# Design review: a minibinder for an Alistipes protein

The target was the large polyvalent protein associated domain-containing protein from Alistipes, or possibly one domain of it.

Target sequence: MSYSVSPELYRETAVRLADALDGGGYFSGSVRFAFGGMECRLTASVIVCRRRESLPEGDVDAVADLVPVWWEFHTADGEGEVANDFSFSEMKAYL

Starting binder sequence: MKEKLTKKAKEFLKIADELLNEDGEPSEELIAYIEENAKNNSKEEGEEYFRIIVELIKERRQQ

The predicted pose of the binder on its target:
């Protein structure tokens, strides 16, 4: 049985990954969190593409894209790991 | 970093080198290639390709 990833879970994952970025041009690591009784973990190696944006208070390098070289998304309940249908490209819609 | 790479890793390096912009920004073509390639990468393959592309970006930006 496959766990169907909800829009709310995609959004949470996207927020957590974005918060884990450190302003650099790449990220390799994991984000872990609980969601609706599931323990979730995204592990990925991504290239972070940024675009300079000019604001009245100065320039910022906003994240324009995350390019996954590879990734894994794991979900587990109290009985163990559960297969899921996570798609990195679908998660990117919530960035 | 180009030493003793597998055949697939050498191909990845060649494509990345050709499609990486002079400022170290991946082109749209490179992004599409990486994302399509990612669908089939094992963890080991993905980590190797990641090291390759990160090193290439760093080298390009030093120029």
């Amino acid at each position: 049985m496959s766990y169907s990833v909800s829009p709310e879970l995609y959004r949470e994952t996207a927020v957590r990954l974005a918060d884990a970025l450190d302003g650099g041009g790449y990220f390799s690591g994991s984000v872990r969190f609980a969601f609706g009784g599931m323990e979730c973990r995204l592990t990925a190696s991504v290239i972070v593409c940024r675009r300079r944006e000019s604001l009245p208070e100065g320039d910022v390098d906003a994240v324009a894209d995350l390019v996954p070289v590879w990734w894994e998304f794991h979900t587990a309940d109290g009985e163990g790991e559960v297969a899921n249908d996570f798609s990195f490209s679908e998660m990117k819609a919530y960035l | 970093m180009k030493e003793k790479l597998t055949k697939k890793a050498k191909e990845f390096l060649k494509i990345a080198d050709e499609l990486l912009n002079e400022d170290g920004e991946p082109s749209e073509e490179l992004i599409a290639y990486i994302e399509e390639n990612a669908k089939n990468n094992s963890k080991e393959e993905g980590e190797e390709y990641f090291r390759i592309i990160v090193e290439l970006i760093k080298e390009r930006r030093q120029q």

All structures and binding effects here were predicted rather than measured, and they may be mistaken.

## Glu35 to Ile, Ala38 to Met and Val54 to Trp

In the starting binder, the first template, Glu35 formed a salt bridge with target Lys92, touched Pro68 and lay near the like-charged Asp65. Ala38, also on helix 2, met target Val69, and Val54 on helix 3 met target Tyr26. Changing them to Ile, Met and Trp was predicted to impair binding severely. The candidate had no reliable placement on the target, perhaps because of the lost charge pair or the added bulk.

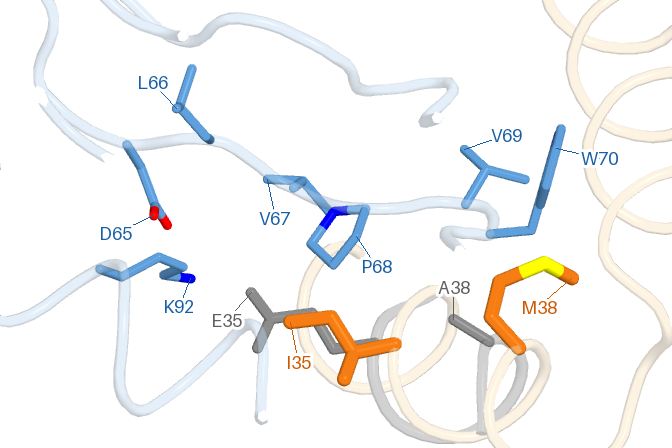
Glu35 to Ile and Ala38 to Met are overlaid on the template's pose, with old side chains gray, new ones orange and target residues, including Pro68, Val69 and Lys92, blue. Only one of the repeated predictions is pictured each time, with dashes for its possible hydrogen bonds; the description keeps to bonds found in a majority of the models.

## Lys39 to Glu

Lys39, on binder helix 2, had no consistent partner on the target. Reversing its charge left the ranking essentially level, and the template was kept. Glu39 found no partner either, which probably explained the indifference.

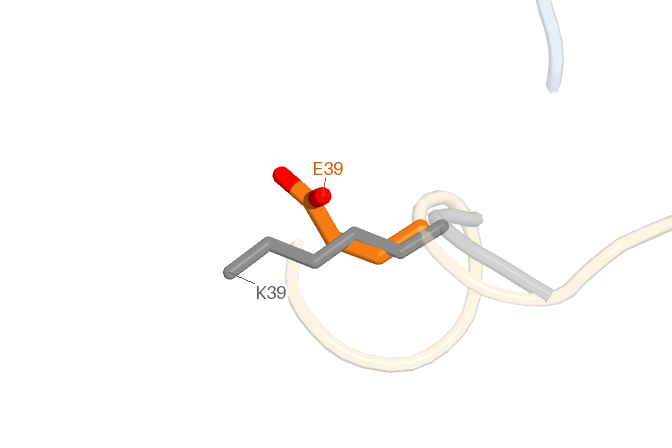
Lys39 to Glu is shown with no target residue near enough to draw.

## Asn41 to Asp, Phe50 to Trp and Ile53 to Arg

The binder's loop residue Asn41 hydrogen-bonded to the backbone of target Val69. On helix 3, Phe50 lay across target Tyr26, Ser28, Ser45, Val46, Ile47 and Val69, while Ile53 touched target Ile47. The candidate with Asp, Trp and Arg ranked far lower. No dependable complex emerged. Asp lacks the amide's hydrogen-bond donor, Trp needs more room and Arg brings charge to a nonpolar contact, so any of them might have been responsible.

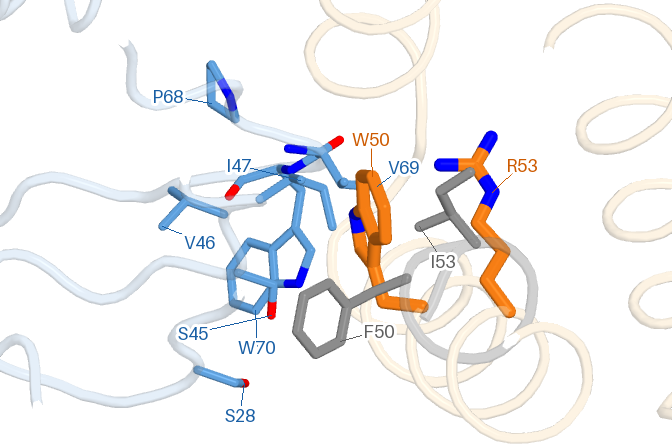
Phe50 to Trp and Ile53 to Arg are overlaid on the template's pose near target Ser45, Ile47 and Val69.

## Val54 to Ile

Binder Val54 rested against target Tyr26, and Ile lengthened it by one carbon. The predicted effect was positive, making this the new template. Ile54 kept the contact, although binder Ile57 drew back from target Ile47 and binder Lys58 left Tyr26. A slightly larger branched side chain may have covered the aromatic ring better.

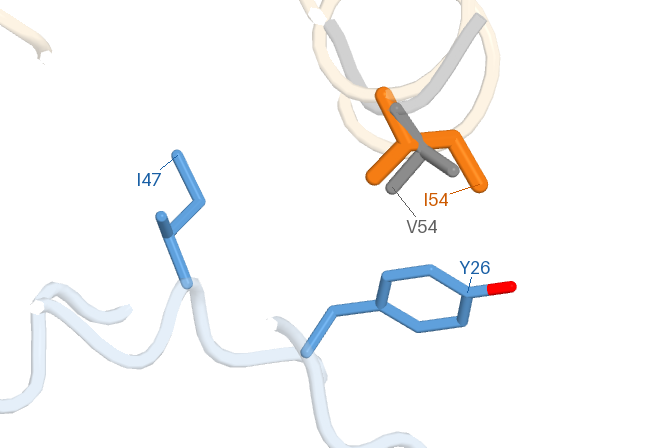
Val54 to Ile is shown beside target Tyr26 and Ile47.

## Glu35 to Gln, Asn41 to Lys and Ile57 to His

These changes replaced the binder's salt bridge partner for target Lys92, its link to the Val69 backbone, and a helix 3 residue that grazed target Ile47. Together they were expected to hurt badly. Gln35 still touched Pro68 and hydrogen-bonded to Lys92, but Lys41 only brushed Val69, and binder Ala38 lost that contact. His57 gained packing and a hydrogen bond with target Tyr26, apparently too little to offset the losses.

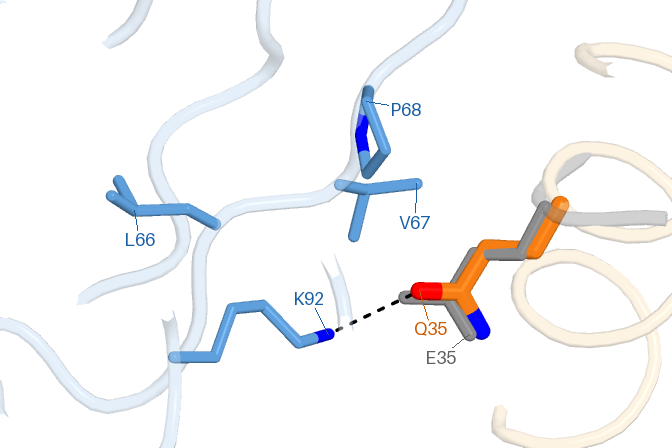
Glu35 to Gln is shown with target Val67, Pro68 and Lys92.

## Glu35 to His

Binder Glu35, the partner of target Lys92 and Pro68, was next changed alone. This candidate ranked far below the template. His35 touched both residues and hydrogen-bonded to the lysine, while binder Ala38 came away from target Val69. As with Gln, a neutral hydrogen bond seemed a poor substitute for paired charges.

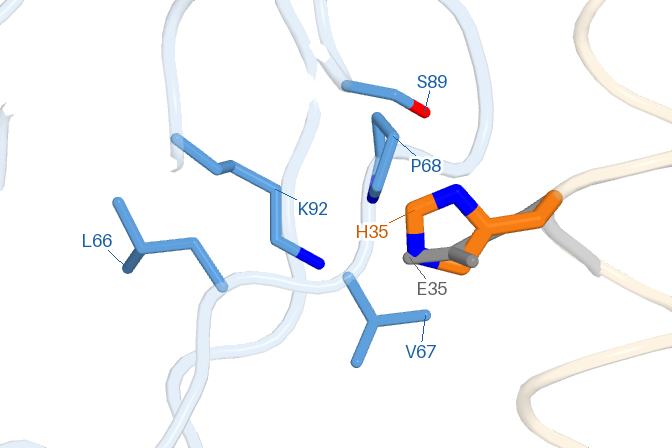
Glu35 to His is shown with target Pro68, Ser89 and Lys92.

## Lys43 to Leu and Phe50 to Ala

On binder helix 3, Lys43 leaned on target Trp70, and Phe50 covered the strand surface around target Tyr26, Ser45 and Val69. Substituting Leu and Ala had a strongly negative predicted effect. The binder could no longer be placed with confidence. Removing the broadly engaged ring was the likelier cause, though neither change was tried alone.

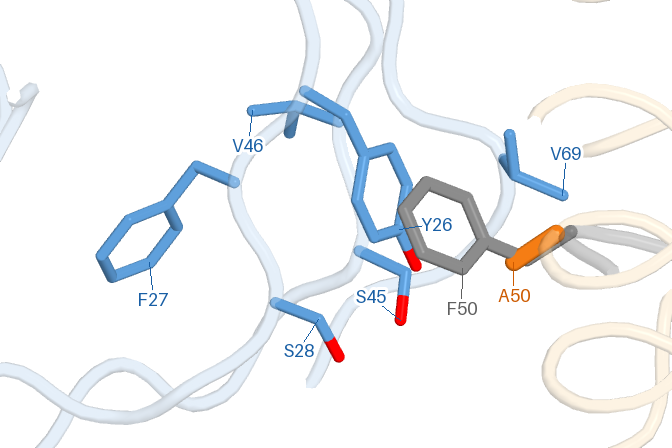
Phe50 to Ala is shown among target Tyr26, Ser28, Ser45 and Val69.

## Ile57 to Leu

Binder Ile57, which only skimmed target Ile47, was exchanged for its isomer. The change was predicted to impair binding greatly. Leu57 made the same marginal contact, so the contacts did not explain the result.

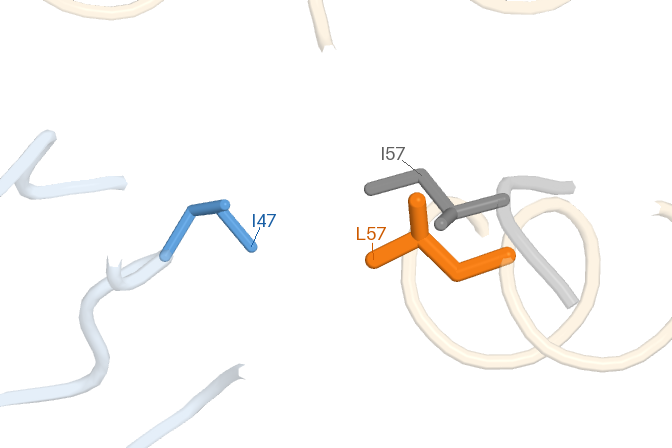
Ile57 to Leu is shown next to target Ile47.

## Asn41 to Gln

Binder Asn41 reached the backbone of target Val69, and Gln offered the same amide on a longer arm. The candidate ranked lower. The hydrogen bond survived, but binder Ala38 no longer met Val69, suggesting that the extra length displaced the neighbouring helix.

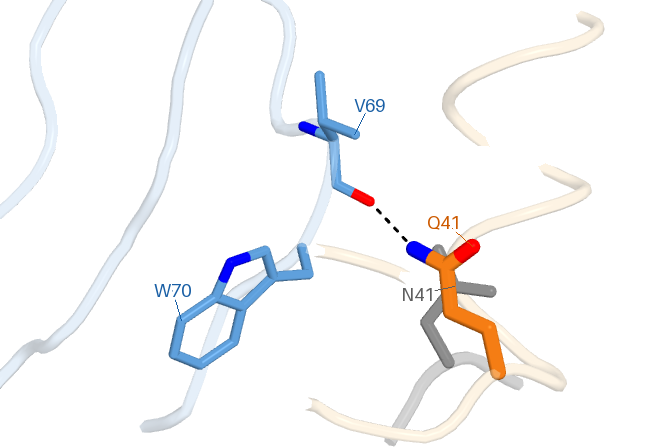
Asn41 to Gln is shown with target Val69 and Trp70.

## Ile31 to Lys and Lys43 to Arg

Ile31 on binder helix 2 touched target Val67, and binder Lys43 lay against target Trp70. Changing them to Lys and Arg was expected to help, and both entered the template. Lys31 retained Val67 and added a salt bridge to target Asp65, while Arg43 stayed on Trp70. Binder Ile57 regained target Ile47, and binder Glu47 lost Trp70. Lysine's hydrocarbon stem and charged tip plausibly suited its site, but the contributions of the two changes were not separated.

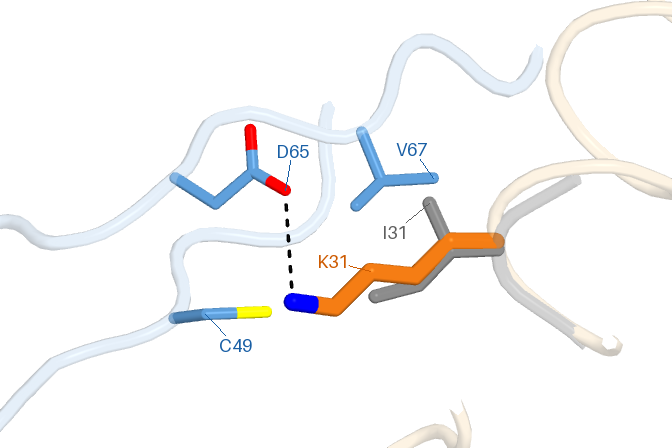
Ile31 to Lys is shown with target Cys49, Asp65 and Val67.

## Ala38 to Glu and Phe50 to Ile

Binder Ala38 and Phe50 both met target Val69, with the ring also spanning the neighbouring strands. With Glu and Ile in their places, the predicted effect was negative. Glu38 reached target Pro68 and hydrogen-bonded to Trp71. Ile50 kept most of the ring's partners, trading target Ser28 for Ile47. Binder Tyr49 picked up Val69, while binder Ile57 left Ile47. A smaller hydrophobe may have replaced the ring only partly, although Glu38 could also have carried a cost.

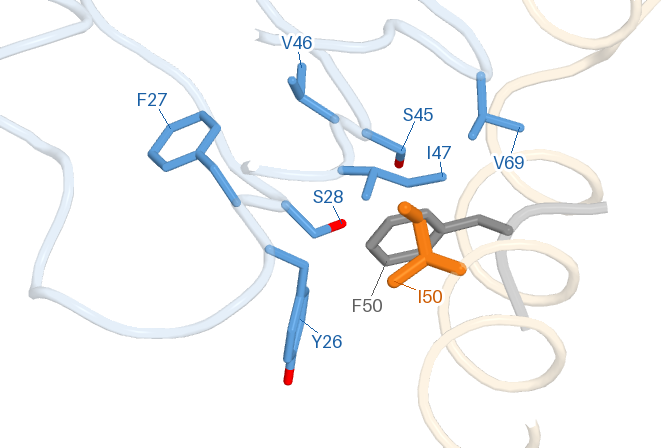
Phe50 to Ile is shown among target Tyr26, Ser28, Ile47 and Val69.

## Gly46 to His

Gly46 on binder helix 3 lay just within reach of target Val69 and Trp70. Introducing His was expected to hurt substantially. The new ring met Trp70, but target Val69 lost both its contact with binder Ala38 and its hydrogen bond with binder Asn41. The side chain probably wedged apart closely approaching surfaces.

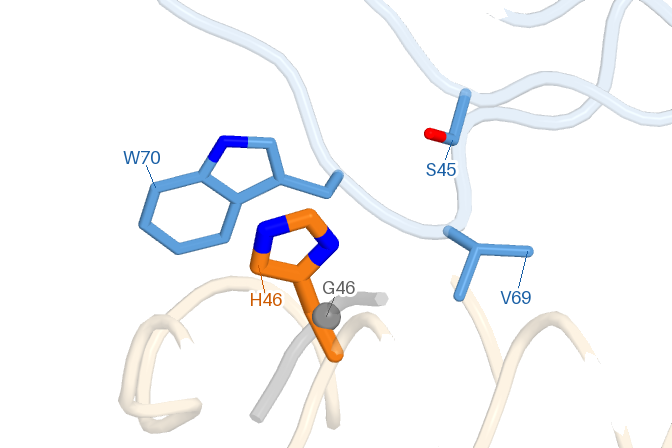
Gly46 to His is shown with target Ser45, Val69 and Trp70.

## Ala38 to Ser

This change added a hydroxyl to binder Ala38, which sat against target Val69. The predicted effect was neutral, so the template kept Ala. Ser38 preserved the contact, presumably being small enough to fit, and binder Glu35 no longer lay close to target Asp65.

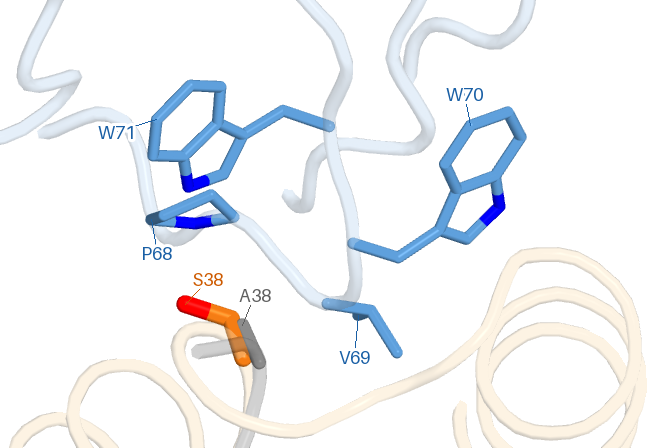
Ala38 to Ser is shown with target Pro68, Val69, Trp70 and Trp71.

## Ile34 to Phe and Gly46 to Ser

Ile34 on binder helix 2 bridged target Val67 and Val69, while binder Gly46 grazed Val69 and Trp70. Enlarged at both positions, the candidate ranked much lower. Phe34 and binder Pro26 gained target Ile47, and Ser46 met Trp70, but binder Glu35 lost target Pro68 and its salt bridge to Lys92. Extra bulk at either position may have shifted helix 2.

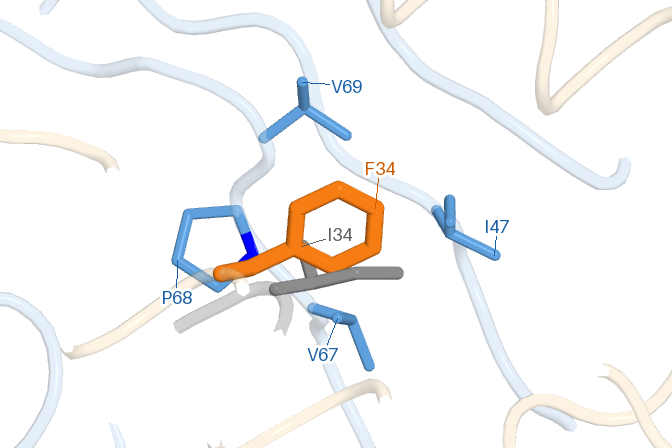
Ile34 to Phe is shown with target Ile47, Val67, Pro68 and Val69.

## Lys31 to Tyr

Binder Lys31 paired with target Asp65 and touched Val67. A Tyr here ranked about level and was not carried forward. It gave up the salt bridge and covered target Ile47, Cys49 and Val67, while binder Pro26 and Ile57 lost their contacts with that patch. Binder Ala38 gained target Pro68, and binder Glu47 regained target Trp70. These gains and losses apparently balanced.

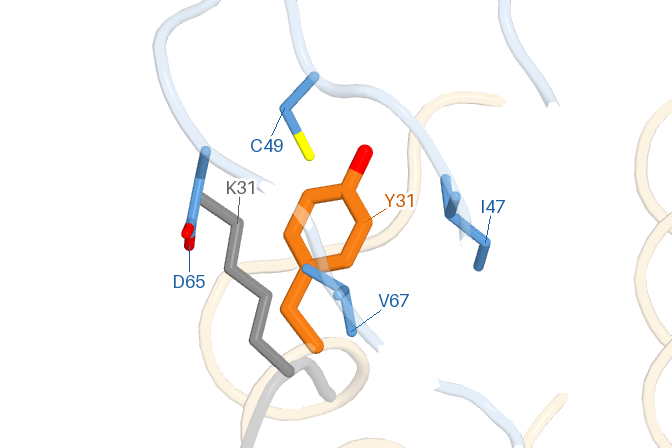
Lys31 to Tyr is shown with target Ile47, Cys49, Asp65 and Val67.

## Ala38 to Ser, Arg51 to Gln and Ile53 to Tyr

In the template, Ala38 touched target Val69, Arg51 on helix 3 had no lasting contact, and Ile53 touched target Ile47. The combination of Ser, Gln and Tyr was predicted to improve binding and was adopted. Tyr53 spanned target Tyr26 and Ile47, Ser38 met Pro68 and Val69, and Gln51 remained unengaged. Binder Glu47 gained packing and a hydrogen bond with target Trp70, while binder Phe50 and Ile57 lost target Val46 and Ile47, respectively. Since Ser38 alone had been neutral, the wider reach of Tyr53 was a plausible but unconfirmed cause.

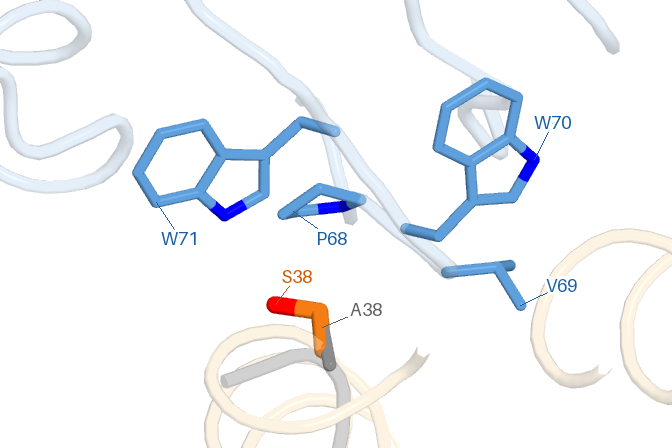
Ala38 to Ser is shown beside the target stretch from Pro68 to Trp71.

## The resulting design and the target's preferences

That last candidate was the best overall and ranked far higher than the start, with a confidently predicted interface. It carried Ile31 to Lys, Ala38 to Ser, Lys43 to Arg, Arg51 to Gln, Ile53 to Tyr and Val54 to Ile.

Final binder sequence: MKEKLTKKAKEFLKIADELLNEDGEPSEELKAYIEENSKNNSREEGEEYFQIYIELIKERRQQ

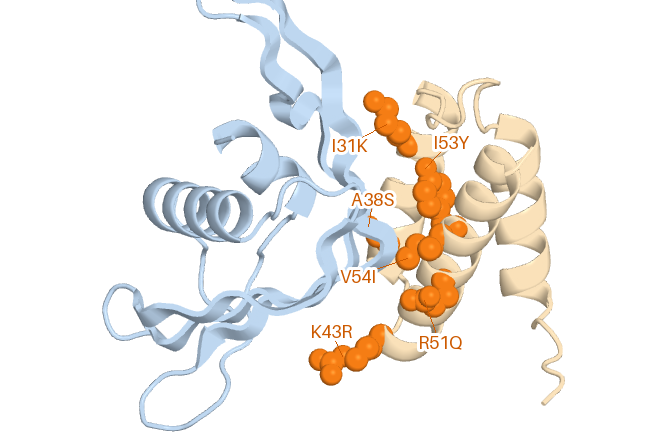
The final complex is shown with the target pale blue, the binder pale orange and side chains that differ from the start as orange spheres.

The predictions favored a hydrophobic centre laid over the target's strands. Binder Phe50 covered target Tyr26, Ser28, Ser45 and Val69, supported by the aromatic Tyr53 and the branched Ile54, while binder Ile34 held target Val67 and Val69.

Around that centre, they favored specific polar partners: an acid at binder position 35 for target Lys92, and the short amide of Asn41 for the Val69 backbone. Position 31 accepted either Lys, pairing with target Asp65, or Tyr, with broader packing. In the final model, binder Arg43 and Glu47 both lay against target Trp70, and Arg43 paired with target Glu72 despite the nearby target Arg41.

The predictions also favored small residues where the chains came close: Gly at binder position 46, and Ala or Ser at 38. The single changes to avoid were His at 35 or 46, Gln at 41 and, for unexplained reasons, Leu at 57. Replacing Phe50 or enlarging Ile34 also ranked lower, though each was tried only alongside other changes. New contacts never made up for losing the salt bridge to target Lys92 or the hydrogen bond to target Val69.